Target, a bacterial STAS domain-containing protein: MTLKIEKVSDGRKTVVRLSGRLRSEHLDELKTQIDGDQSRIALDLDGVTLVDVEVIRFLNACEESGVDLLNCWPYIREWMLREQH

Starting binder, a 126-residue nanobody (VHH): EVQLVESGGGLVQPGGSLRLSCAASGRTLSDYANAWYRQAPGKGRELVAGIATDGFTYYADSVKGRFTISRDNAKNTLYLQMNSLRPEDTAVYYCAAADENILILDHNEADAFDYWGQGTLVTVSS

Here is the predicted structure of the unmutated complex.
């Protein structure tokens, strides 16, 4: 239902913390938060309580583009791997 | 709209096994994310296991290694194989489906599911 997005930047690295339900409807907003140099961006998934398959595909694309995924739950990792094919 | 009917509940001794079934009608079950939830007396509903439309499965820590969720698309039926049952597994078990292909990471996200069965009682007791 509700997603909270928090950004913390030290000028070199930006950590985008996500809390709550991360669904496909949130991806347009999230993309605006991570637009720019993706090698300097990390997504912190510790607070995520629900994902859909479009988010899983988005996370795979982010990682391929150089975005670090922090605190990624094992089940999210397993689903990401399954969706890479 | 999908309709869900659970069956297979009953009385079983600790260490025993049961297989629950959830027959779906109206729509194809594999078009939905599916899950089993349970509700013990005096408690809220908690996630037991889920299966995404692509077949990805996931489990609550309390049942991991003991329970197996599966789906038979030809029979339009969701299953929960429950092994090594314990008294704390006593609950009404519910089949659920969501229009979206989702994975639940927090047991309290039950309102993400749109369709629910009426439940089947499992009692684990000597």
């Amino acid at each position: 239902m509700t997603l909270k997005i928090e950004k913390v930047s030290d000028g070199r690295k930006t950590v985008v913390r996500l809390s709550g339900r991360l669904r496909s409807e949130h991806l347009d907003e999230l993309k605006t938060q991570i637009d720019g140099d993706q090698s300097r961006i990390a997504l912190d998934l510790d607070g995520v309580t629900l994902v859909d398959v479009e988010v899983i595909r988005f996370l795979n694309a982010c990682e391929e583009s150089g975005v670090d995924l922090l605190n990624c739950w094992p089940y999210i990792r397993e689903w990401m791997l399954r969706e890479q094919h | 709209e999908v309709q869900l009917v659970e069956s297979g509940g009953g009385l079983v001794q600790p260490g025993g096994s049961l297989r629950l079934s959830c027959a779906a009608s109206g729509r194809t079950l594999s078009d939905y994310a599916n899950a089993w939830y349970r509700q013990a007396p005096g408690k809220g509903r908690e996630l037991v296991a889920g299966i995404a439309t692509d077949g990805f499965t996931y489990y609550a820590d309390s049942v991991k290694g003991r329970f197996t969720i599966s789906r038979d698309n030809a029979k339009n039926t969701l299953y929960l194989q429950m092994n090594s049952l314990r008294p704390e597994d006593t609950a009404v078990y519910y089949c659920a489906a969501a229009d979206e292909n989702i994975l639940i990471l927090d047991h309290n996200e039950a309102d993400a599911f749109d369709y629910w069965g009426q439940g089947t009682l499992v009692t684990v007791s000597s």

The site comprises a target strand, V48 to D52, followed by V53, and a helical surface bearing Y75, I76, E78, W79, R82 and E83. Target loop residues R21, R23 and W73 and helix residues S24 and E25 complete it. The binder's CDR3 runs along the strand through backbone hydrogen bonds, while its CDR2 lies against the helical surface.

Numbering is sequential along each chain, not by an antibody scheme, and all mutations are in the binder. All structures and mutational effects are computed predictions, not measurements. Each variant is built on and compared with the current lead, initially the starting nanobody.

F56W/I102W enlarges two hydrophobic residues: F56 in CDR2, which rests on target Y75, E78, W79 and R82, and I102 in CDR3, which touches target L50 and D52. Predicted affinity falls sharply. The variant cannot be placed reliably on the target, so its contacts are unknown. One or both indole rings may be too bulky for the space available.

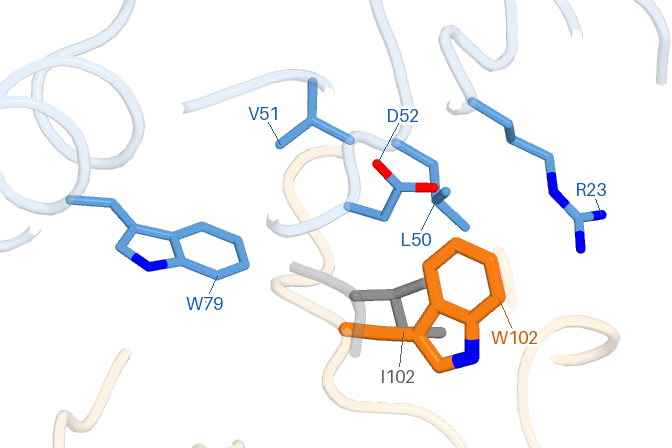
The I102W mutation, with the old side chain in gray, the new one in orange, and target R23, L50, V51, D52 and W79 in blue. In every panel, a dashed line is a polar contact in that particular model; the discussion ignores those that don't recur across predictions.

N101D/A112V alters two CDR3 positions. Binder N101 shares a backbone hydrogen bond with target V53 and contacts V53 and W79, while binder A112 only grazes target R21 and L50. The pair is predicted to boost binding greatly and becomes the current lead. D101 keeps the contacts of the asparagine, and V112 now sits against target R21 and L50. The added nonpolar contact may explain the gain, although the new charge at 101 could also contribute.

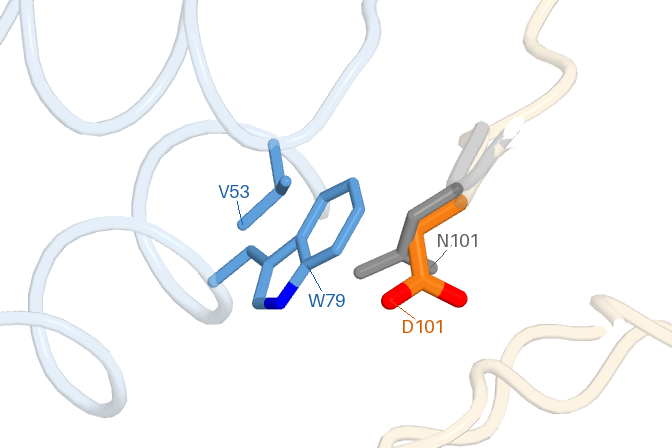
The N101D mutation beside target V53 and W79.

In A52P/E100R, the CDR2 alanine being replaced only brushes target W79, and the CDR3 glutamate forms a salt bridge with target R23 while lying near the like-charged target D52. Predicted affinity rises, and both mutations are carried forward. P52 lies against target W79. R100 forms salt bridges with target E25 and D52, though it is close to the positive R23, and binder D54 loses some packing against target R82. Either the proline ring meeting the indole or the new charge pairing could be responsible.

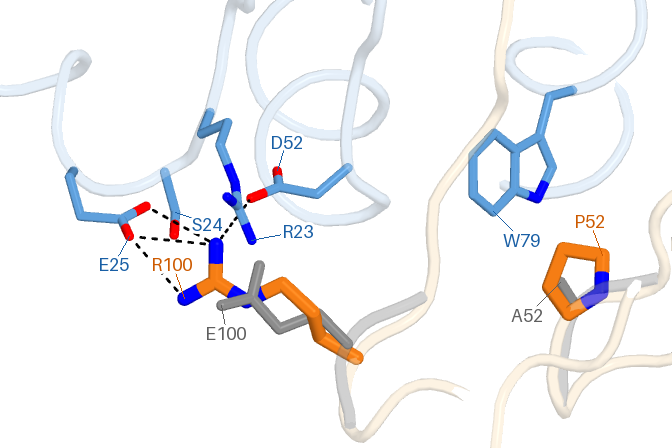
The E100R and A52P mutations with target R23, S24, E25, D52 and W79.

F56L removes the aromatic ring that spans target Y75, E78, W79 and R82. It is predicted to diminish binding severely. Leucine reaches only target E78 and W79. Although binder T53 gains a contact with that tryptophan, binder D54 loses its hydrogen bond to it and its salt bridge with target R82. The phenyl ring probably both covers the helix and helps hold the neighboring polar contacts in place.

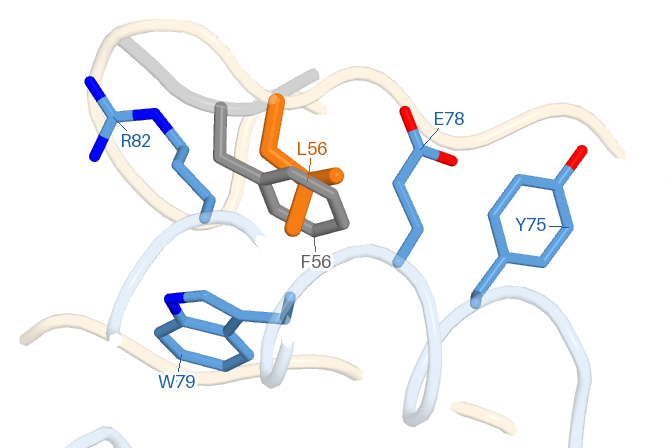
The F56L mutation facing target Y75, E78, W79 and R82.

F56I/R100E replaces the same ring with a branched side chain and exchanges the arginine that pairs with target E25 and D52 for the original glutamate. Predicted affinity drops steeply. I56 touches only target W79 and R82, and binder D54 again loses its salt bridge. E100 pairs with target R23, and binder I102 regains contact with target L50. The resemblance to F56L points to the missing ring as the main cause.

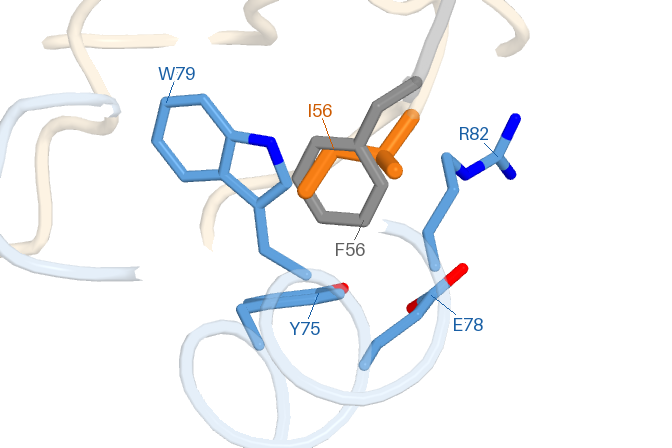
The F56I mutation with target Y75, E78, W79 and R82.

R100E/D106A combines that reversion with a change at CDR3 residue D106, which touches target T49 and shares a backbone hydrogen bond with it. Predicted affinity is essentially unchanged, and the current lead is retained. A106 keeps both interactions, suggesting that the carboxylate is dispensable. E100 trades salt bridges with target E25 and D52 for one with R23. Unless the two mutations offset each other, this mixed patch accepts either charge, which hints that A52P supplied much of the gain from A52P/E100R.

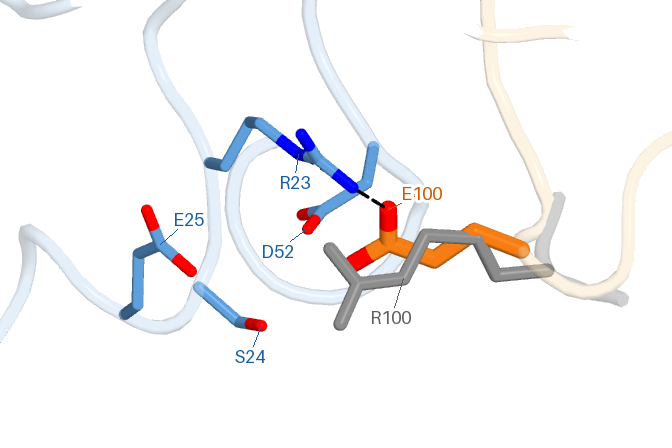
The R100E mutation near target R23, S24, E25 and D52.

R100N/L105V removes the charge facing target E25 and D52 and shortens binder L105, which nestles among target V48, T49, W73 and I76 and bonds to the T49 backbone. A large fall in predicted affinity follows. N100 makes only glancing contact with target R23. V105 keeps the same partners as leucine, and binder I102, L103 and V112 even gain contacts. Having no salt bridge at 100, a looser fit at 105, or both may account for the loss.

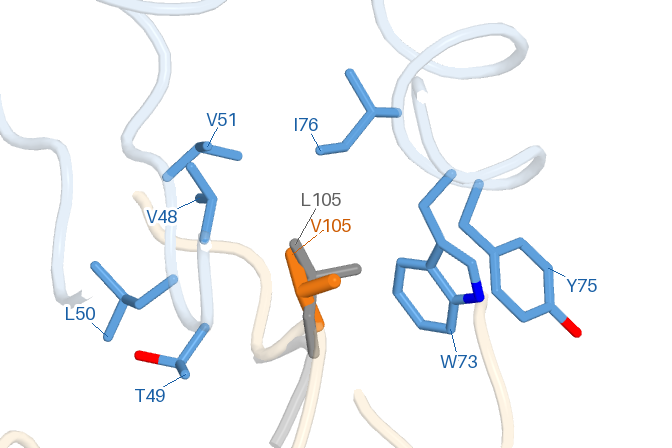
The L105V mutation among target residues including V48, T49, W73 and I76.

E109I replaces a CDR3 glutamate that lies against target R21 and T49, forming a salt bridge with the first and a hydrogen bond with the second. Predicted affinity rises substantially, making this variant the current lead. Isoleucine gives up both polar interactions but still touches both residues and also reaches target L50. Exposed salt bridges often contribute little because water competes for the charges, so covering the leucine and the aliphatic part of the arginine is plausibly worth more.

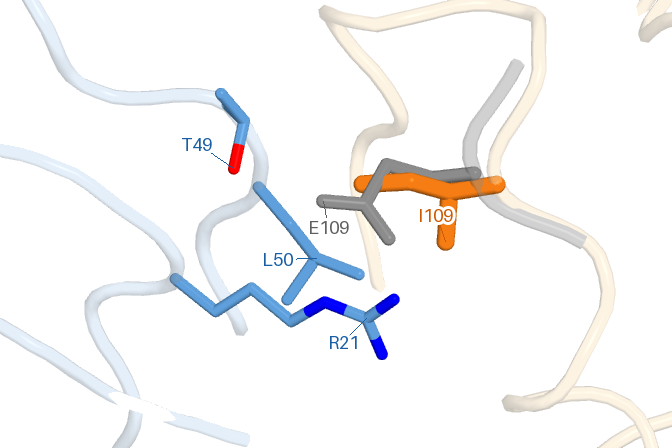
The E109I mutation against target R21, T49 and L50.

D101G/D111Y removes two CDR3 aspartates. Binder D101 contacts target V53 and W79 and bonds to the V53 backbone, and binder D111 forms a salt bridge with target R21. Together the mutations are predicted to diminish binding greatly, and no dependable model of the complex emerges. Glycine may loosen the segment that pairs with the strand, and tyrosine cannot make the salt bridge, but their effects cannot be separated.

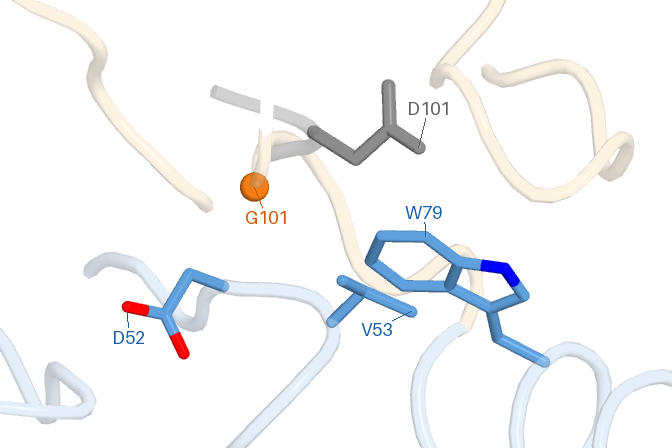
The D101G mutation, with the variant laid onto the earlier design's pose, beside target D52, V53 and W79.

Y58F takes the hydroxyl off a CDR2 tyrosine that leans on target Y75. Predicted affinity holds about level, and the current lead keeps its tyrosine. F58 makes the same contact, so the ring appears to matter more than the hydroxyl.

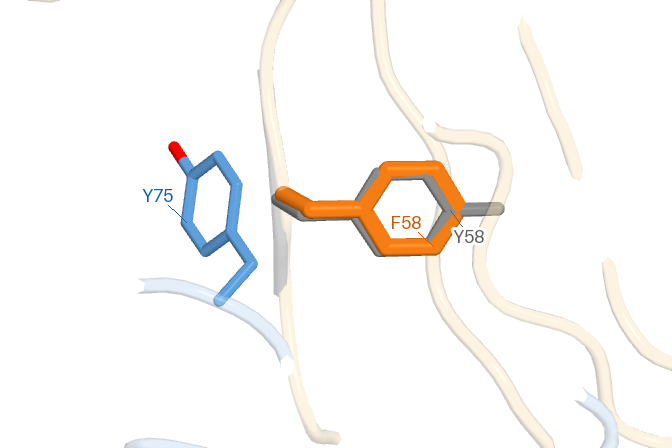
The Y58F mutation next to target Y75.

L105W puts the largest side chain where leucine meets target V48, T49, W73 and I76. Predicted affinity falls far below that of the current lead. The binding geometry is too uncertain for contacts to be assigned. The indole probably does not fit between the target's strand and helix.

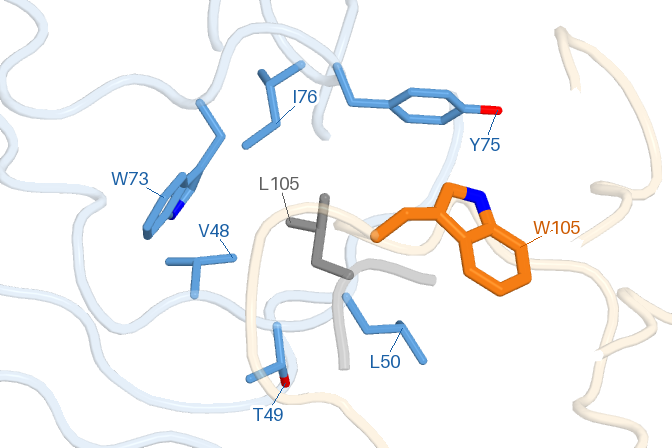
The L105W mutation with target V48, T49, L50, W73, Y75 and I76.

L105F substitutes a smaller aromatic ring for the same leucine, again amid target V48, T49, W73 and I76. This mutation is also predicted to diminish binding strongly. F105 keeps those contacts and the backbone hydrogen bond and adds target L50 and V51, so the contacts alone do not explain the result. Taken with the valine and tryptophan variants, it suggests a pocket matched to the shape of leucine.

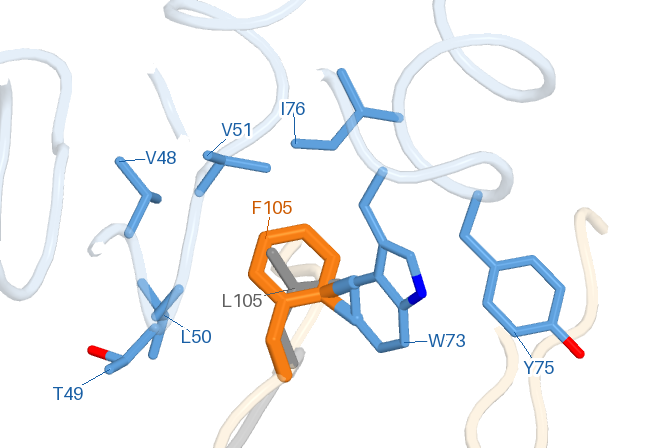
The L105F mutation with target V48, T49, L50, V51, W73 and I76.

Y58P exchanges the tyrosine resting on target Y75 for proline. Predicted affinity falls heavily. P58 still touches that residue, but binder P52 loses contact with target W79, and binder D54 loses its hydrogen bond to W79 and its salt bridge with target R82. Proline restricts the backbone and lacks an amide hydrogen, so it likely distorts CDR2 in a way that phenylalanine does not.

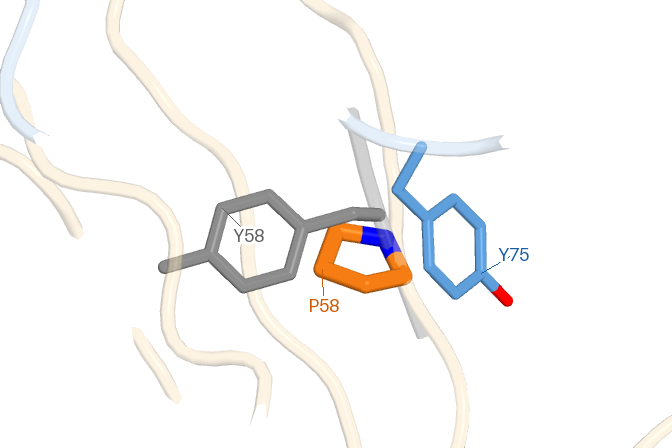
The Y58P mutation beside target Y75.

R100H/I109Y changes the arginine paired with target E25 and D52 and the isoleucine covering target R21, T49 and L50. The predicted loss of affinity is large. H100 touches and hydrogen-bonds to target R23 but forms no salt bridge. Y109 contacts only target T49, and binder V112 parts from target L50. Uncovering that leucine would be a cause consistent with the E109I result, though the histidine may share responsibility.

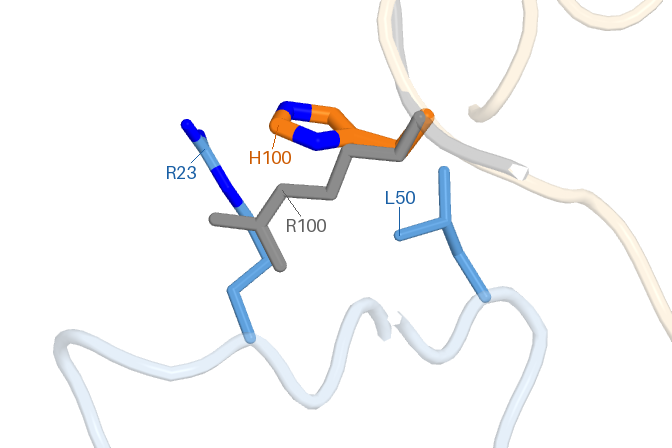
The R100H mutation, with the old binder laid onto the new pose, near target R23 and L50.

Y58I/D106R alters the ring that contacts target Y75 and the aspartate whose backbone pairs with target T49. Predicted affinity declines sharply, and the nanobody has no well-defined placement. The changes tolerated earlier kept a ring at 58 and a small residue at 106, so either losing the ring or adding a long, positive side chain could be at fault.

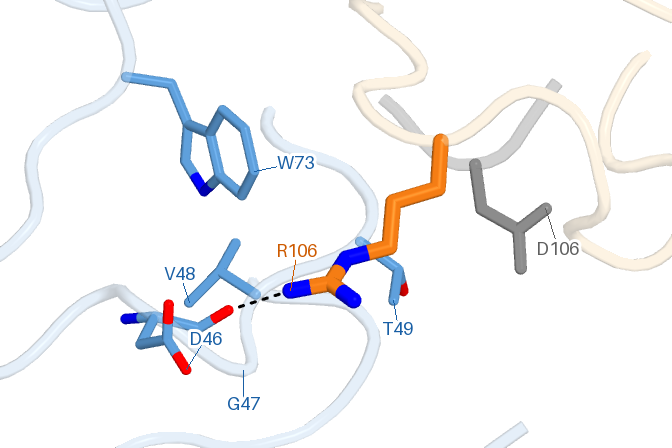
The D106R mutation with target D46, G47, V48, T49 and W73.

T57P changes a CDR2 threonine that scarcely reaches target Y75. It is predicted to diminish binding by a wide margin. P57 is just as peripheral, but binder P52 loses contact with target W79, and binder D54 loses its hydrogen bonds to target W79 and R82. As with Y58P, the effect seems to travel through the backbone to other CDR2 residues.

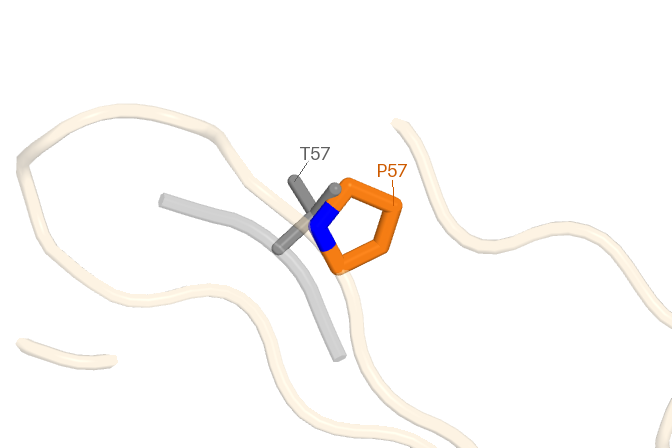
The T57P mutation, with no target residue close enough to be drawn.

The best design overall carries A52P/E100R/N101D/E109I/A112V. Its interface is modelled with confidence, and its predicted affinity is far above that of the starting nanobody.

Final sequence: EVQLVESGGGLVQPGGSLRLSCAASGRTLSDYANAWYRQAPGKGRELVAGIPTDGFTYYADSVKGRFTISRDNAKNTLYLQMNSLRPEDTAVYYCAAADRDILILDHNIADVFDYWGQGTLVTVSS

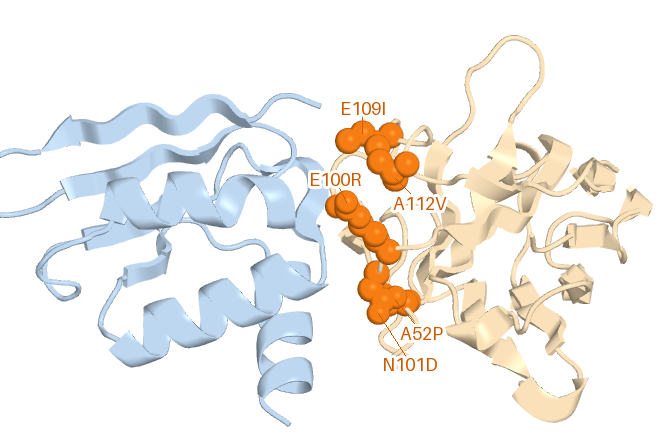
The whole final complex, with the target in pale blue, the binder in pale orange, and side chains that differ from the start as orange spheres.

The predictions favor a binder whose CDR3 pairs with the backbone of target T49, V51 and V53 through positions 101, 103, 105 and 106. Binder L103 and L105 supply nonpolar packing there, with leucine preferred at 105 over every alternative tried. Around target R21 and L50, the predictions favor branched aliphatic side chains, clearly I109 and possibly V112, which arrives together with D101. Binder D111 retains a salt bridge with target R21. Position 100 appears to accept either charge, while neutral residues there occur only in unfavorable double mutants.

On the helical surface, the predictions favor phenylalanine at binder position 56, an aromatic ring at 58, probably proline at 52, and a D54 positioned to reach target W79 and R82. They argue against aliphatic replacements at 56, proline at 57 or 58, and aromatic residues at 105, even when these touch more of the target.